Designing a nanobody against the helical face of KhpA

A phenylalanine on the first helix of KhpA, a bacterial RNA-binding protein, offers its aromatic ring to the starting nanobody. Nearby leucines and a second phenylalanine on another helix make this a largely hydrophobic site, bordered by polar residues.

Target sequence: MNNTESLLNFLTESLIDNKSKYRVNRLESDNNILYSIQVSKDDLGRVIGKGGKTANAIRSFIYACNRNGKKINIKFEEL

Starting nanobody: EVQLVESGGGLVQPGGSLRLSCAASGGTFSSRFMGWFRQAPGKEREFVAAINVRSGSMAYADSVKGRFTISADNSKNTAYLQMNSLKPEDTAVYYCAKLSRSGGIDWGQGTLVTVSS

Predicted starting complex, target first:
């Protein structure tokens, strides 16, 4: 697991209550990495936050440490 | 408005130790996440360590695991980075960060750490 994925897991797992309904899917192409973060319905609101503020903060932390030049996209969705 | 002020940087020989502090002022230490990042000359800023200040859970970059320890003291609105077994490649400006109320990151101004014989 790379440092970016470790940080993303840390930030997301720290916010959710139902860890049995938590999945991270990683899809990588030549220029892009997509992280699909699937959580329970009840946890989705906590991860996104009011006005999307929490999700944006998570994205900001991940973008701050992205060193490999690929565009990272993070999608939060219900499992 | 919360301001972050780093301190504790300096010149140290390889194998040495430093303890960085990040004090928050102008608001409550209400963010769940605090982190340390660093930027060496000519390089992009990279993740070093993060802590969930409510749960105490921590994460570290692979390059610092076993050598650096992040902690927080909520009563003092302060986060710390204990850096042991320092190497020349740890030379960088170290920034603390917290989640802002607007959904971005509040950054400190940085403290320089130089590891050189």
């Amino acid at each position: 697991m790379n440092n970016t994925e470790s940080l993303l897991n840390f930030l997301t797992e720290s916010l959710i209550d139902n860890k049995s309904k938590y999945r991270v899917n990683r899809l990588e192409s030549d220029n892009n990495i997509l992280y699909s973060i699937q959580v329970s319905k009840d946890d989705l609101g906590r991860v996104i936050g009011k006005g999307g503020k929490t999700a944006n903060a998570i994205r900001s932390f991940i973008y701050a440490c992205n060193r490999n030049g690929k565009k990272i996209n993070i999608k939060f969705e219900e499992l | 408005e919360v301001q972050l002020v780093e301190s504790g940087g300096g010149l140290v020989q390889p194998g040495g130790s430093l303890r960085l502090s990040c004090a928050a002022s102008g608001g409550t230490f209400s963010s769940r996440f605090m982190g340390w990042f660093r930027q060496a000359p000519g390089k992009e800023r990279e993740f070093v360590a993060a802590i969930n200040v409510r749960s105490g859970s921590m994460a570290y970059a692979d390059s610092v695991k076993g050598r650096f320890t992040i902690s927080a003291d909520n009563s003092k609105n302060t986060a710390y980075l204990q850096m042991n077994s320092l190497k020349p490649e740890d030379t960088a400006v170290y920034y603390c960060a917290k989640l802002s109320r607007s959904g971005g990151i509040d950054w400190g101004q940085g403290t320089l750490v130089t590891v050189s014989s």

Every structure and binding effect described here is a computer prediction, not a measurement. Residues are numbered sequentially along each chain, not by an antibody scheme. Replacements are always in the nanobody, and each mutant is built on and compared with the baseline, the best design so far.

At the outset, the nanobody's CDR1 and CDR2 loops gather around target Phe10, while CDR3 and framework Phe37 meet target Phe61.

The first mutant changes arginine 32 to glycine and phenylalanine 33 to tyrosine, both in CDR1, and is predicted to bind worse. In the baseline, Arg32 grazes target Ser14 and Leu15, and Phe33 lies against target Phe10, Leu11, Ser14 and Leu15. The mutant has no reliable pose. A hydroxyl may suit this oily patch poorly, or glycine may loosen the loop.

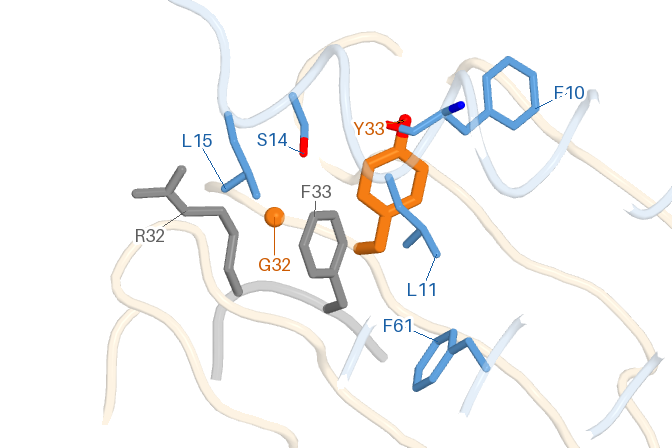
Arginine 32 to glycine and phenylalanine 33 to tyrosine near target Phe10, Leu11, Ser14 and Leu15, with old side chains gray, new ones orange and target residues blue. The close-ups each come from a single predicted structure, whose polar contacts are dashed; the text counts only contacts that most of the models share.

Changing asparagine 52 to leucine in CDR2 and glycine 103 to arginine in CDR3 is predicted to weaken binding. Asn52 originally rests on target Phe10, and Gly103 forms a backbone hydrogen bond with target Ala57. The mutant cannot be placed with confidence, so its contacts offer no explanation.

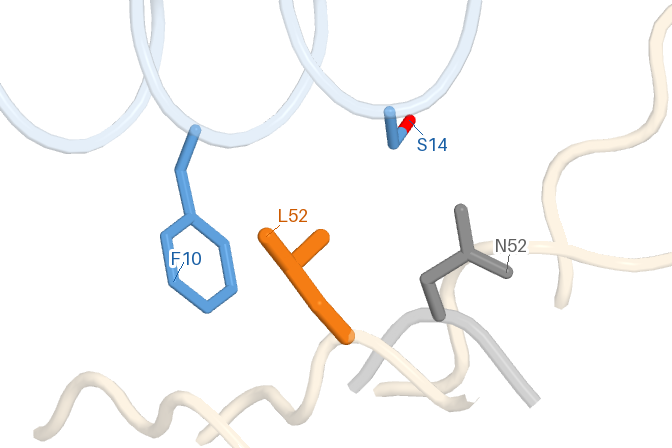
Asparagine 52 to leucine, with target Phe10 and Ser14.

Serine 102 to glutamine, in CDR3, leaves predicted binding about the same. The serine only brushes target Lys53, and the glutamine finds no steady partner, suggesting that this side chain contributes little. The serine stays.

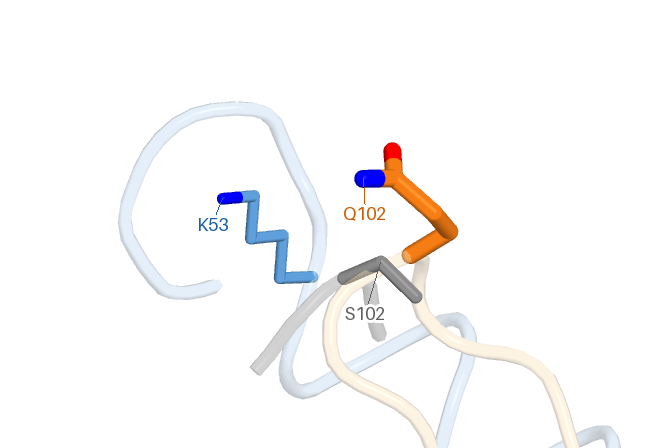
Serine 102 to glutamine, with target Lys53.

Arginine 101 to glycine with glycine 103 to aspartate, also in CDR3, is computed to be roughly neutral. Position 101 remains at the fringe, near target Lys53 and now Thr54. Asp103 gives up the backbone bond to target Ala57 and only skims Lys53, forming no salt bridge despite the opposite charges. Neither replacement is kept.

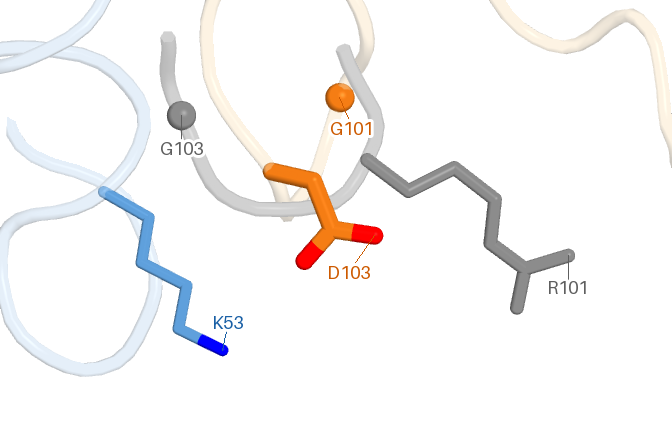
Arginine 101 to glycine and glycine 103 to aspartate by target Lys53, with the old binder overlaid on the new pose.

On its own, isoleucine 105 to tryptophan in CDR3 is predicted to impair binding. The isoleucine sits against target Ser60 and Phe61, whereas the tryptophan mutant has no dependable pose. An aromatic partner might seem natural for Phe61, but the large indole probably lacks room here.

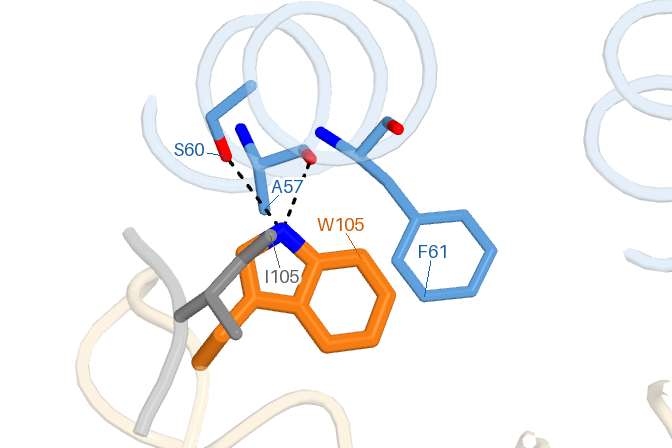
Isoleucine 105 to tryptophan, with target Ala57, Ser60 and Phe61.

The CDR3 pair alanine 97 to leucine and serine 102 to glutamate is computed to be unfavorable. Ala97 touches target Phe61 in the baseline, and Ser102 is at the rim by target Lys53. No trustworthy complex emerges. Since position 102 tolerates the similarly sized glutamine, crowding at 97 is a plausible cause, though the new charge could also matter.

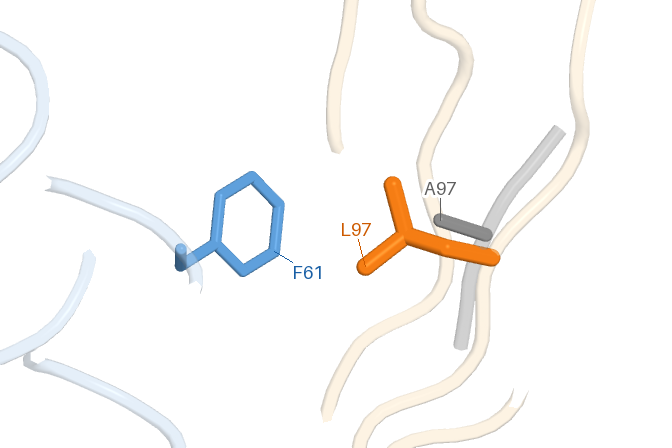
Alanine 97 to leucine, with target Phe61.

With methionine 58 to threonine in CDR2 and isoleucine 105 to alanine in CDR3, the nanobody is predicted to bind far better. Position 58 only grazes target Phe10 before and after. Ala105 keeps the contact with target Phe61 but leaves Ser60, and framework Glu44 gains a hydrogen bond to the backbone of target Arg67. A smaller residue at 105 may let the nanobody settle more closely, although the two replacements cannot be credited separately. Both enter the baseline.

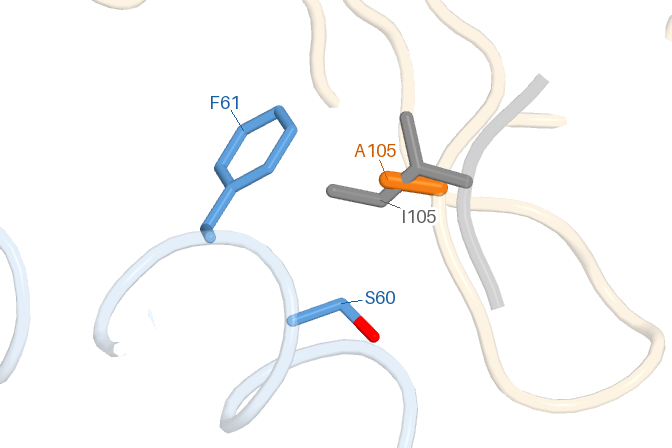
Isoleucine 105 to alanine, with target Ser60 and Phe61.

Phenylalanine 33 to isoleucine in CDR1, together with serine 57 to methionine in CDR2, makes little difference to predicted binding. Ile33 retains target Phe10 and Leu11 but loses Ser14 and Leu15, while Met57 extends beyond Phe10 to target Glu13 and Ser14. The nanobody's Asn52 gains contact with Phe10 and a hydrogen bond to Ser14, and its Gly103 loses the bond to target Ala57. Gains and losses may cancel, and the baseline is unchanged.

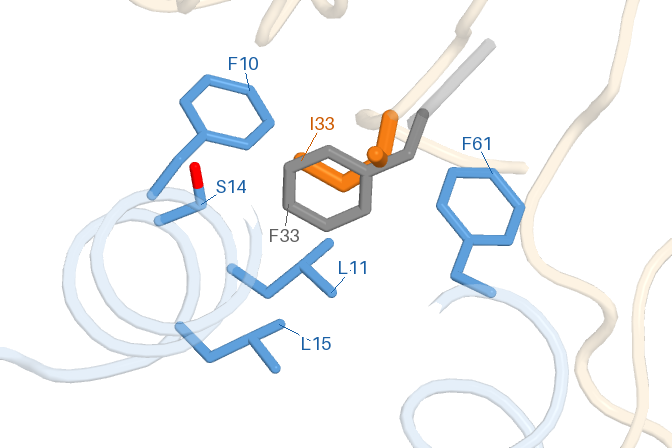
Phenylalanine 33 to isoleucine, with target Phe10, Leu11, Ser14, Leu15 and Phe61.

Replacing alanine 59 with glycine in CDR2 and serine 100 with alanine in CDR3 is predicted to weaken binding. Without its methyl group, position 59 largely lets go of target Phe10, a possible source of the cost. Position 100 stays at the edge of target Ala57. In the framework, Glu46 takes over from Asp62 in hydrogen bonding to target Asn3.

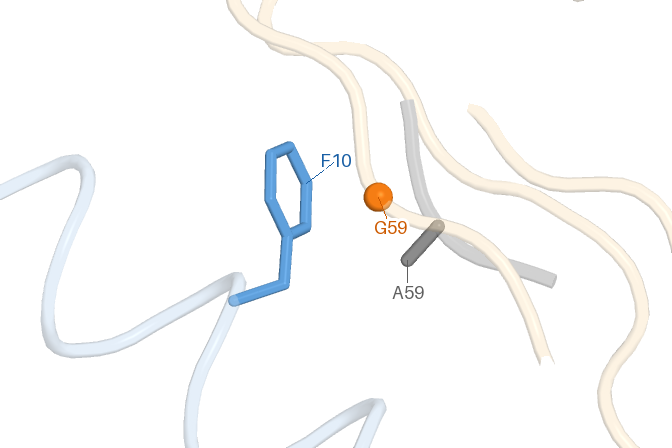
Alanine 59 to glycine, with target Phe10.

A mutant carrying serine 57 to asparagine and serine 100 to glycine is predicted to bind worse. Ser57 fits against target Phe10, but the asparagine hardly reaches the ring. Gly100, like the serine, only brushes target Ala57. Either poorer packing or a more flexible CDR3 could be responsible.

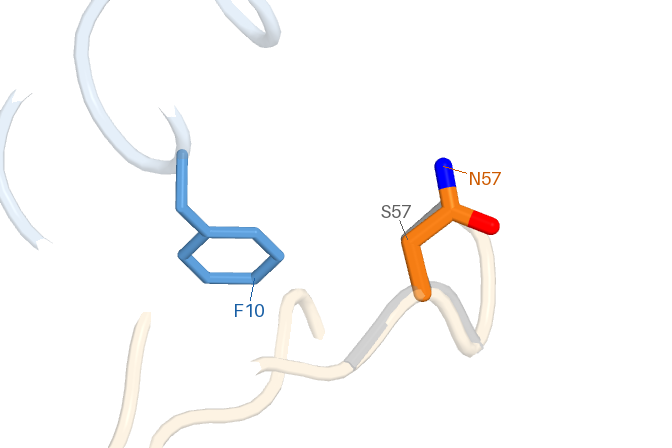
Serine 57 to asparagine, with target Phe10.

Serine 57 to valine, paired with lysine 98 to asparagine in CDR3, is computed to be unfavorable. Although hydrophobic, the valine makes only glancing contact with target Phe10, and position 98 remains marginal to target Phe61. The nanobody's Phe33 trades target Ser14 and Leu15 for Phe61, and its Leu99 leaves target Ala57. Its Asn52 picks up Phe10 and a hydrogen bond to Ser14, apparently too little to compensate.

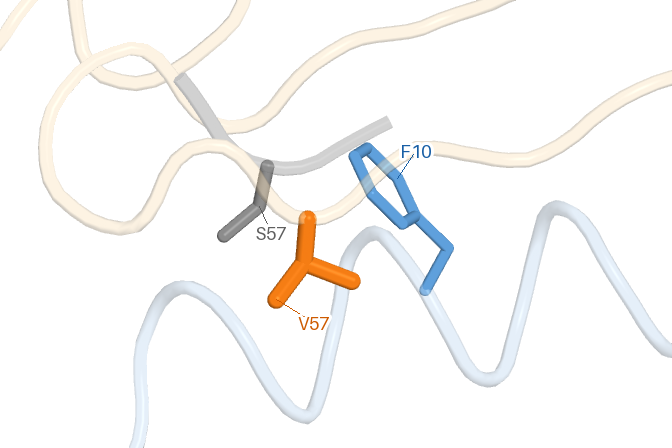
Serine 57 to valine, with target Phe10.

Arginine 32 to valine plus serine 100 to leucine is predicted to impair binding. Both positions lose their light contacts, the first with target Ser14 and Leu15, the second with target Ala57, so the added hydrophobic groups find nothing to cover. The nanobody's Ser57 leaves target Phe10 and its Gly103 bond breaks, despite new contacts from its Arg45, Asn52 and Ala105. Every mutant that alters Ser100 is predicted to bind worse, hinting at a role in loop shape, but each carries a second replacement.

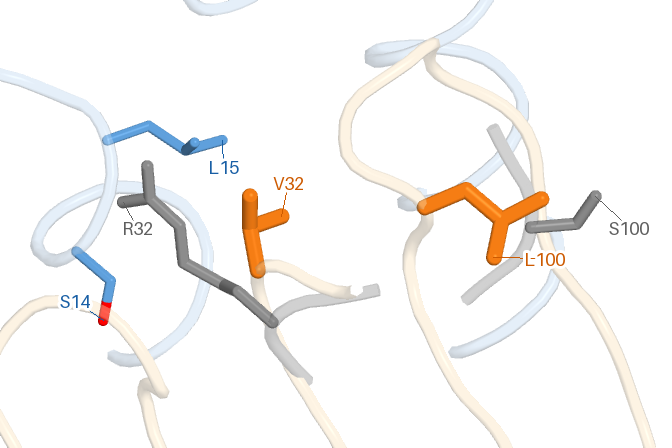
Arginine 32 to valine and serine 100 to leucine, with target Ser14 and Leu15.

Threonine 58 to leucine with serine 102 to tyrosine is predicted to weaken binding greatly. Leu58 remains peripheral to target Phe10. Tyr102 reaches target Gly45 and Arg46, hydrogen bonding to Arg46 and, through backbone, to Thr54. The pose shifts, and the nanobody's Arg101 gains a salt bridge with target Asp17. However, its Phe33 slips from target Ser14 and Leu15 toward Phe61, and its Glu44 loses target Arg67. The new rim contacts seem to come at the expense of the original fit.

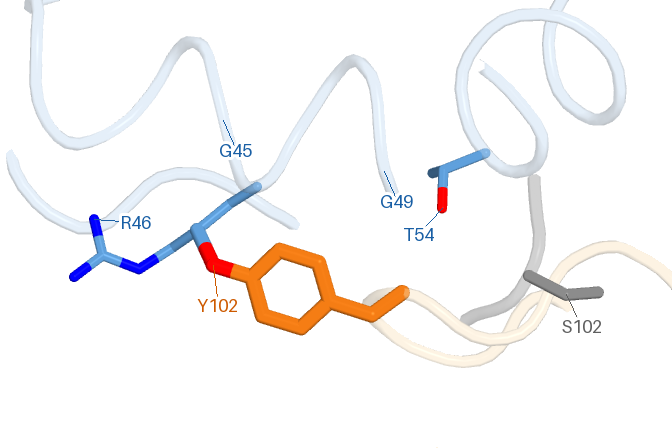
Serine 102 to tyrosine near target Gly45, Arg46, Gly49 and Thr54, with the old binder overlaid on the new pose.

Alanine 97 to leucine, now alone, is computed to be strongly unfavorable. Leucine still contacts target Phe61, but the framework pays: Phe37 loses target Leu7, and Glu44 loses both target Asn66 and the bond to Arg67, while Phe47 gains target Cys65. The larger side chain probably props the surfaces apart, which also fits the earlier mutant containing Leu97.

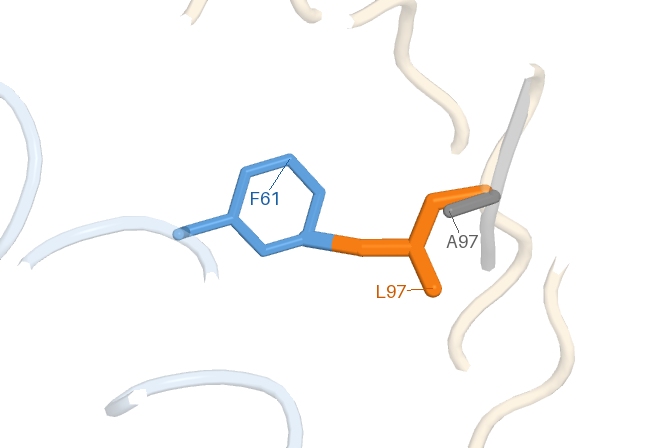
Alanine 97 to leucine by target Phe61, with the old binder overlaid on the new pose.

When isoleucine 51 to proline in CDR2 accompanies alanine 105 to isoleucine, the mutant is predicted to bind much worse. In the baseline, Ile51 scarcely meets target Phe10 and Ala105 rests on target Phe61; the mutant yields no reliable pose. Proline may distort the strand leading into CDR2, and isoleucine restores the earlier bulk at 105. Their shares of the loss are unknown.

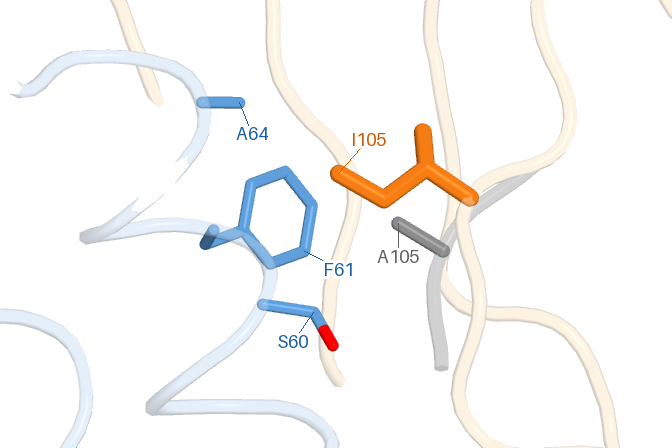
Alanine 105 to isoleucine, with target Ser60, Phe61 and Ala64.

Leucine 99 to threonine, in CDR3, is predicted to improve binding. Threonine keeps both of the leucine's partners, target Ala57 and Phe61. The nanobody's Phe33 now reaches Phe61 as well, without giving up its other contacts, although the Gly103 bond to Ala57 disappears. The shorter side chain plausibly makes room for the two rings to meet. Thr99 joins the baseline.

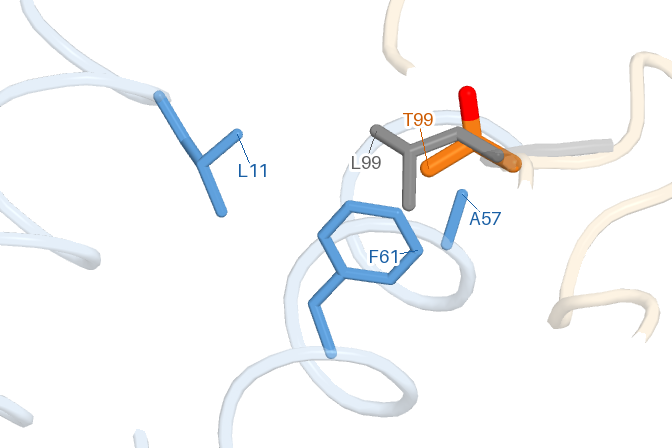
Leucine 99 to threonine, with target Leu11, Ala57 and Phe61.

In CDR3, serine 102 to asparagine and glycine 104 to glutamate are together predicted to impair binding. Position 102 still just brushes target Lys53. Gly104 lies lightly along target Asn56, Ala57 and Ser60, but glutamate retains only Ser60. The nanobody's Gly103 gains a backbone hydrogen bond to Ser60, while its Glu44 loses one to target Gly69. A charged side chain at 104 may sit poorly along the helix, though it is not tested alone.

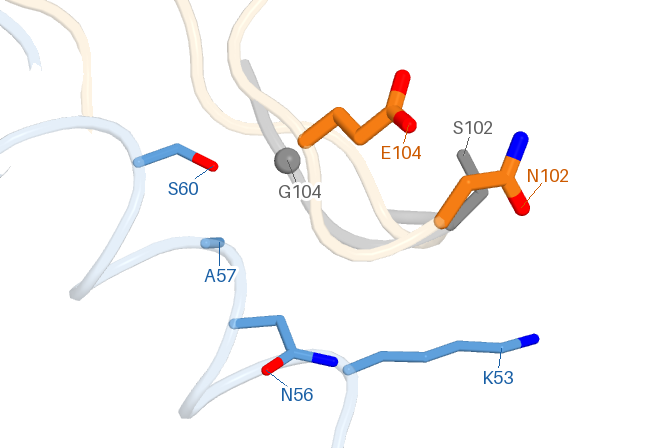
Serine 102 to asparagine and glycine 104 to glutamate, with target Lys53, Asn56, Ala57 and Ser60.

Phenylalanine 33 to valine with serine 57 to tryptophan is computed to be highly unfavorable. In the baseline, Phe33 spans target Phe10, Leu11, Ser14, Leu15 and Phe61, and Ser57 lies on Phe10. The mutant has no credible pose. Given that isoleucine and methionine are tolerated together here, valine may be too short, tryptophan too bulky, or both.

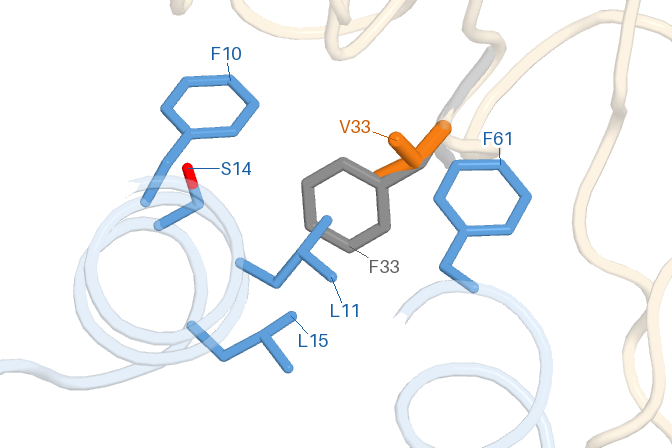
Phenylalanine 33 to valine near target Phe10, Leu11, Ser14, Leu15 and Phe61, with the mutant overlaid on the earlier design's pose.

The best design carries methionine 58 to threonine, leucine 99 to threonine and isoleucine 105 to alanine. It has a confidently modelled interface and is predicted to bind far better than the starting nanobody.

Final nanobody: EVQLVESGGGLVQPGGSLRLSCAASGGTFSSRFMGWFRQAPGKEREFVAAINVRSGSTAYADSVKGRFTISADNSKNTAYLQMNSLKPEDTAVYYCAKTSRSGGADWGQGTLVTVSS

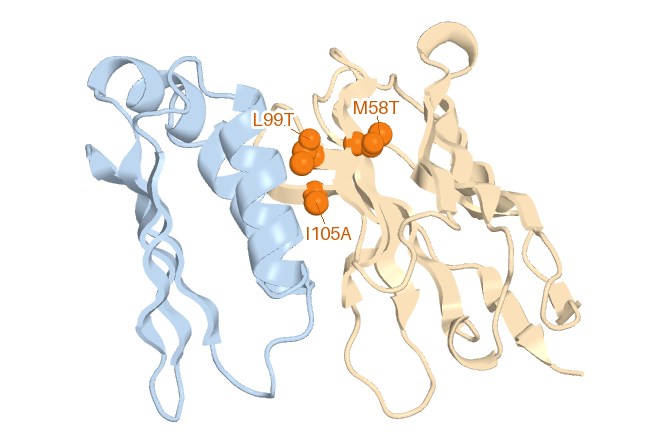
The final complex, with the target pale blue, the binder pale orange and side chains that differ from the start as orange spheres.

The predictions favor a binder that surrounds the target's two phenylalanines without crowding them. Beside target Phe61, they favor compact side chains: alanine at 97, threonine at 99 and, with less direct evidence, alanine at 105. Around target Phe10, the nanobody's Ala50, Ser57 and Ala59 provide a close fit. Its Phe33 links the two patches and covers target Leu11 and Leu15; a sizeable hydrophobic residue seems suitable there, with isoleucine tolerated alongside Met57. Thr58 is retained, though its own contribution is unresolved.

The framework supplies the rest in the model. Its aromatic Phe37, Phe47 and Trp107 together cover target Leu7, Phe61, Ala64 and Cys65. Its Glu44 and Arg45 hydrogen bond to the backbone of the target loop from Asn66 to Gly69, and its Asp62 to target Asn3. Losing a Glu44 bond repeatedly accompanies weaker predicted binding, whereas the Gly103 bond appears dispensable.

The predictions argue against leucine at 97 and tryptophan at 105 and, more tentatively, against replacing Ser100, stripping Ala59 to glycine, putting proline at 51, or adding rim contacts that shift the binder from its fit on the two helices.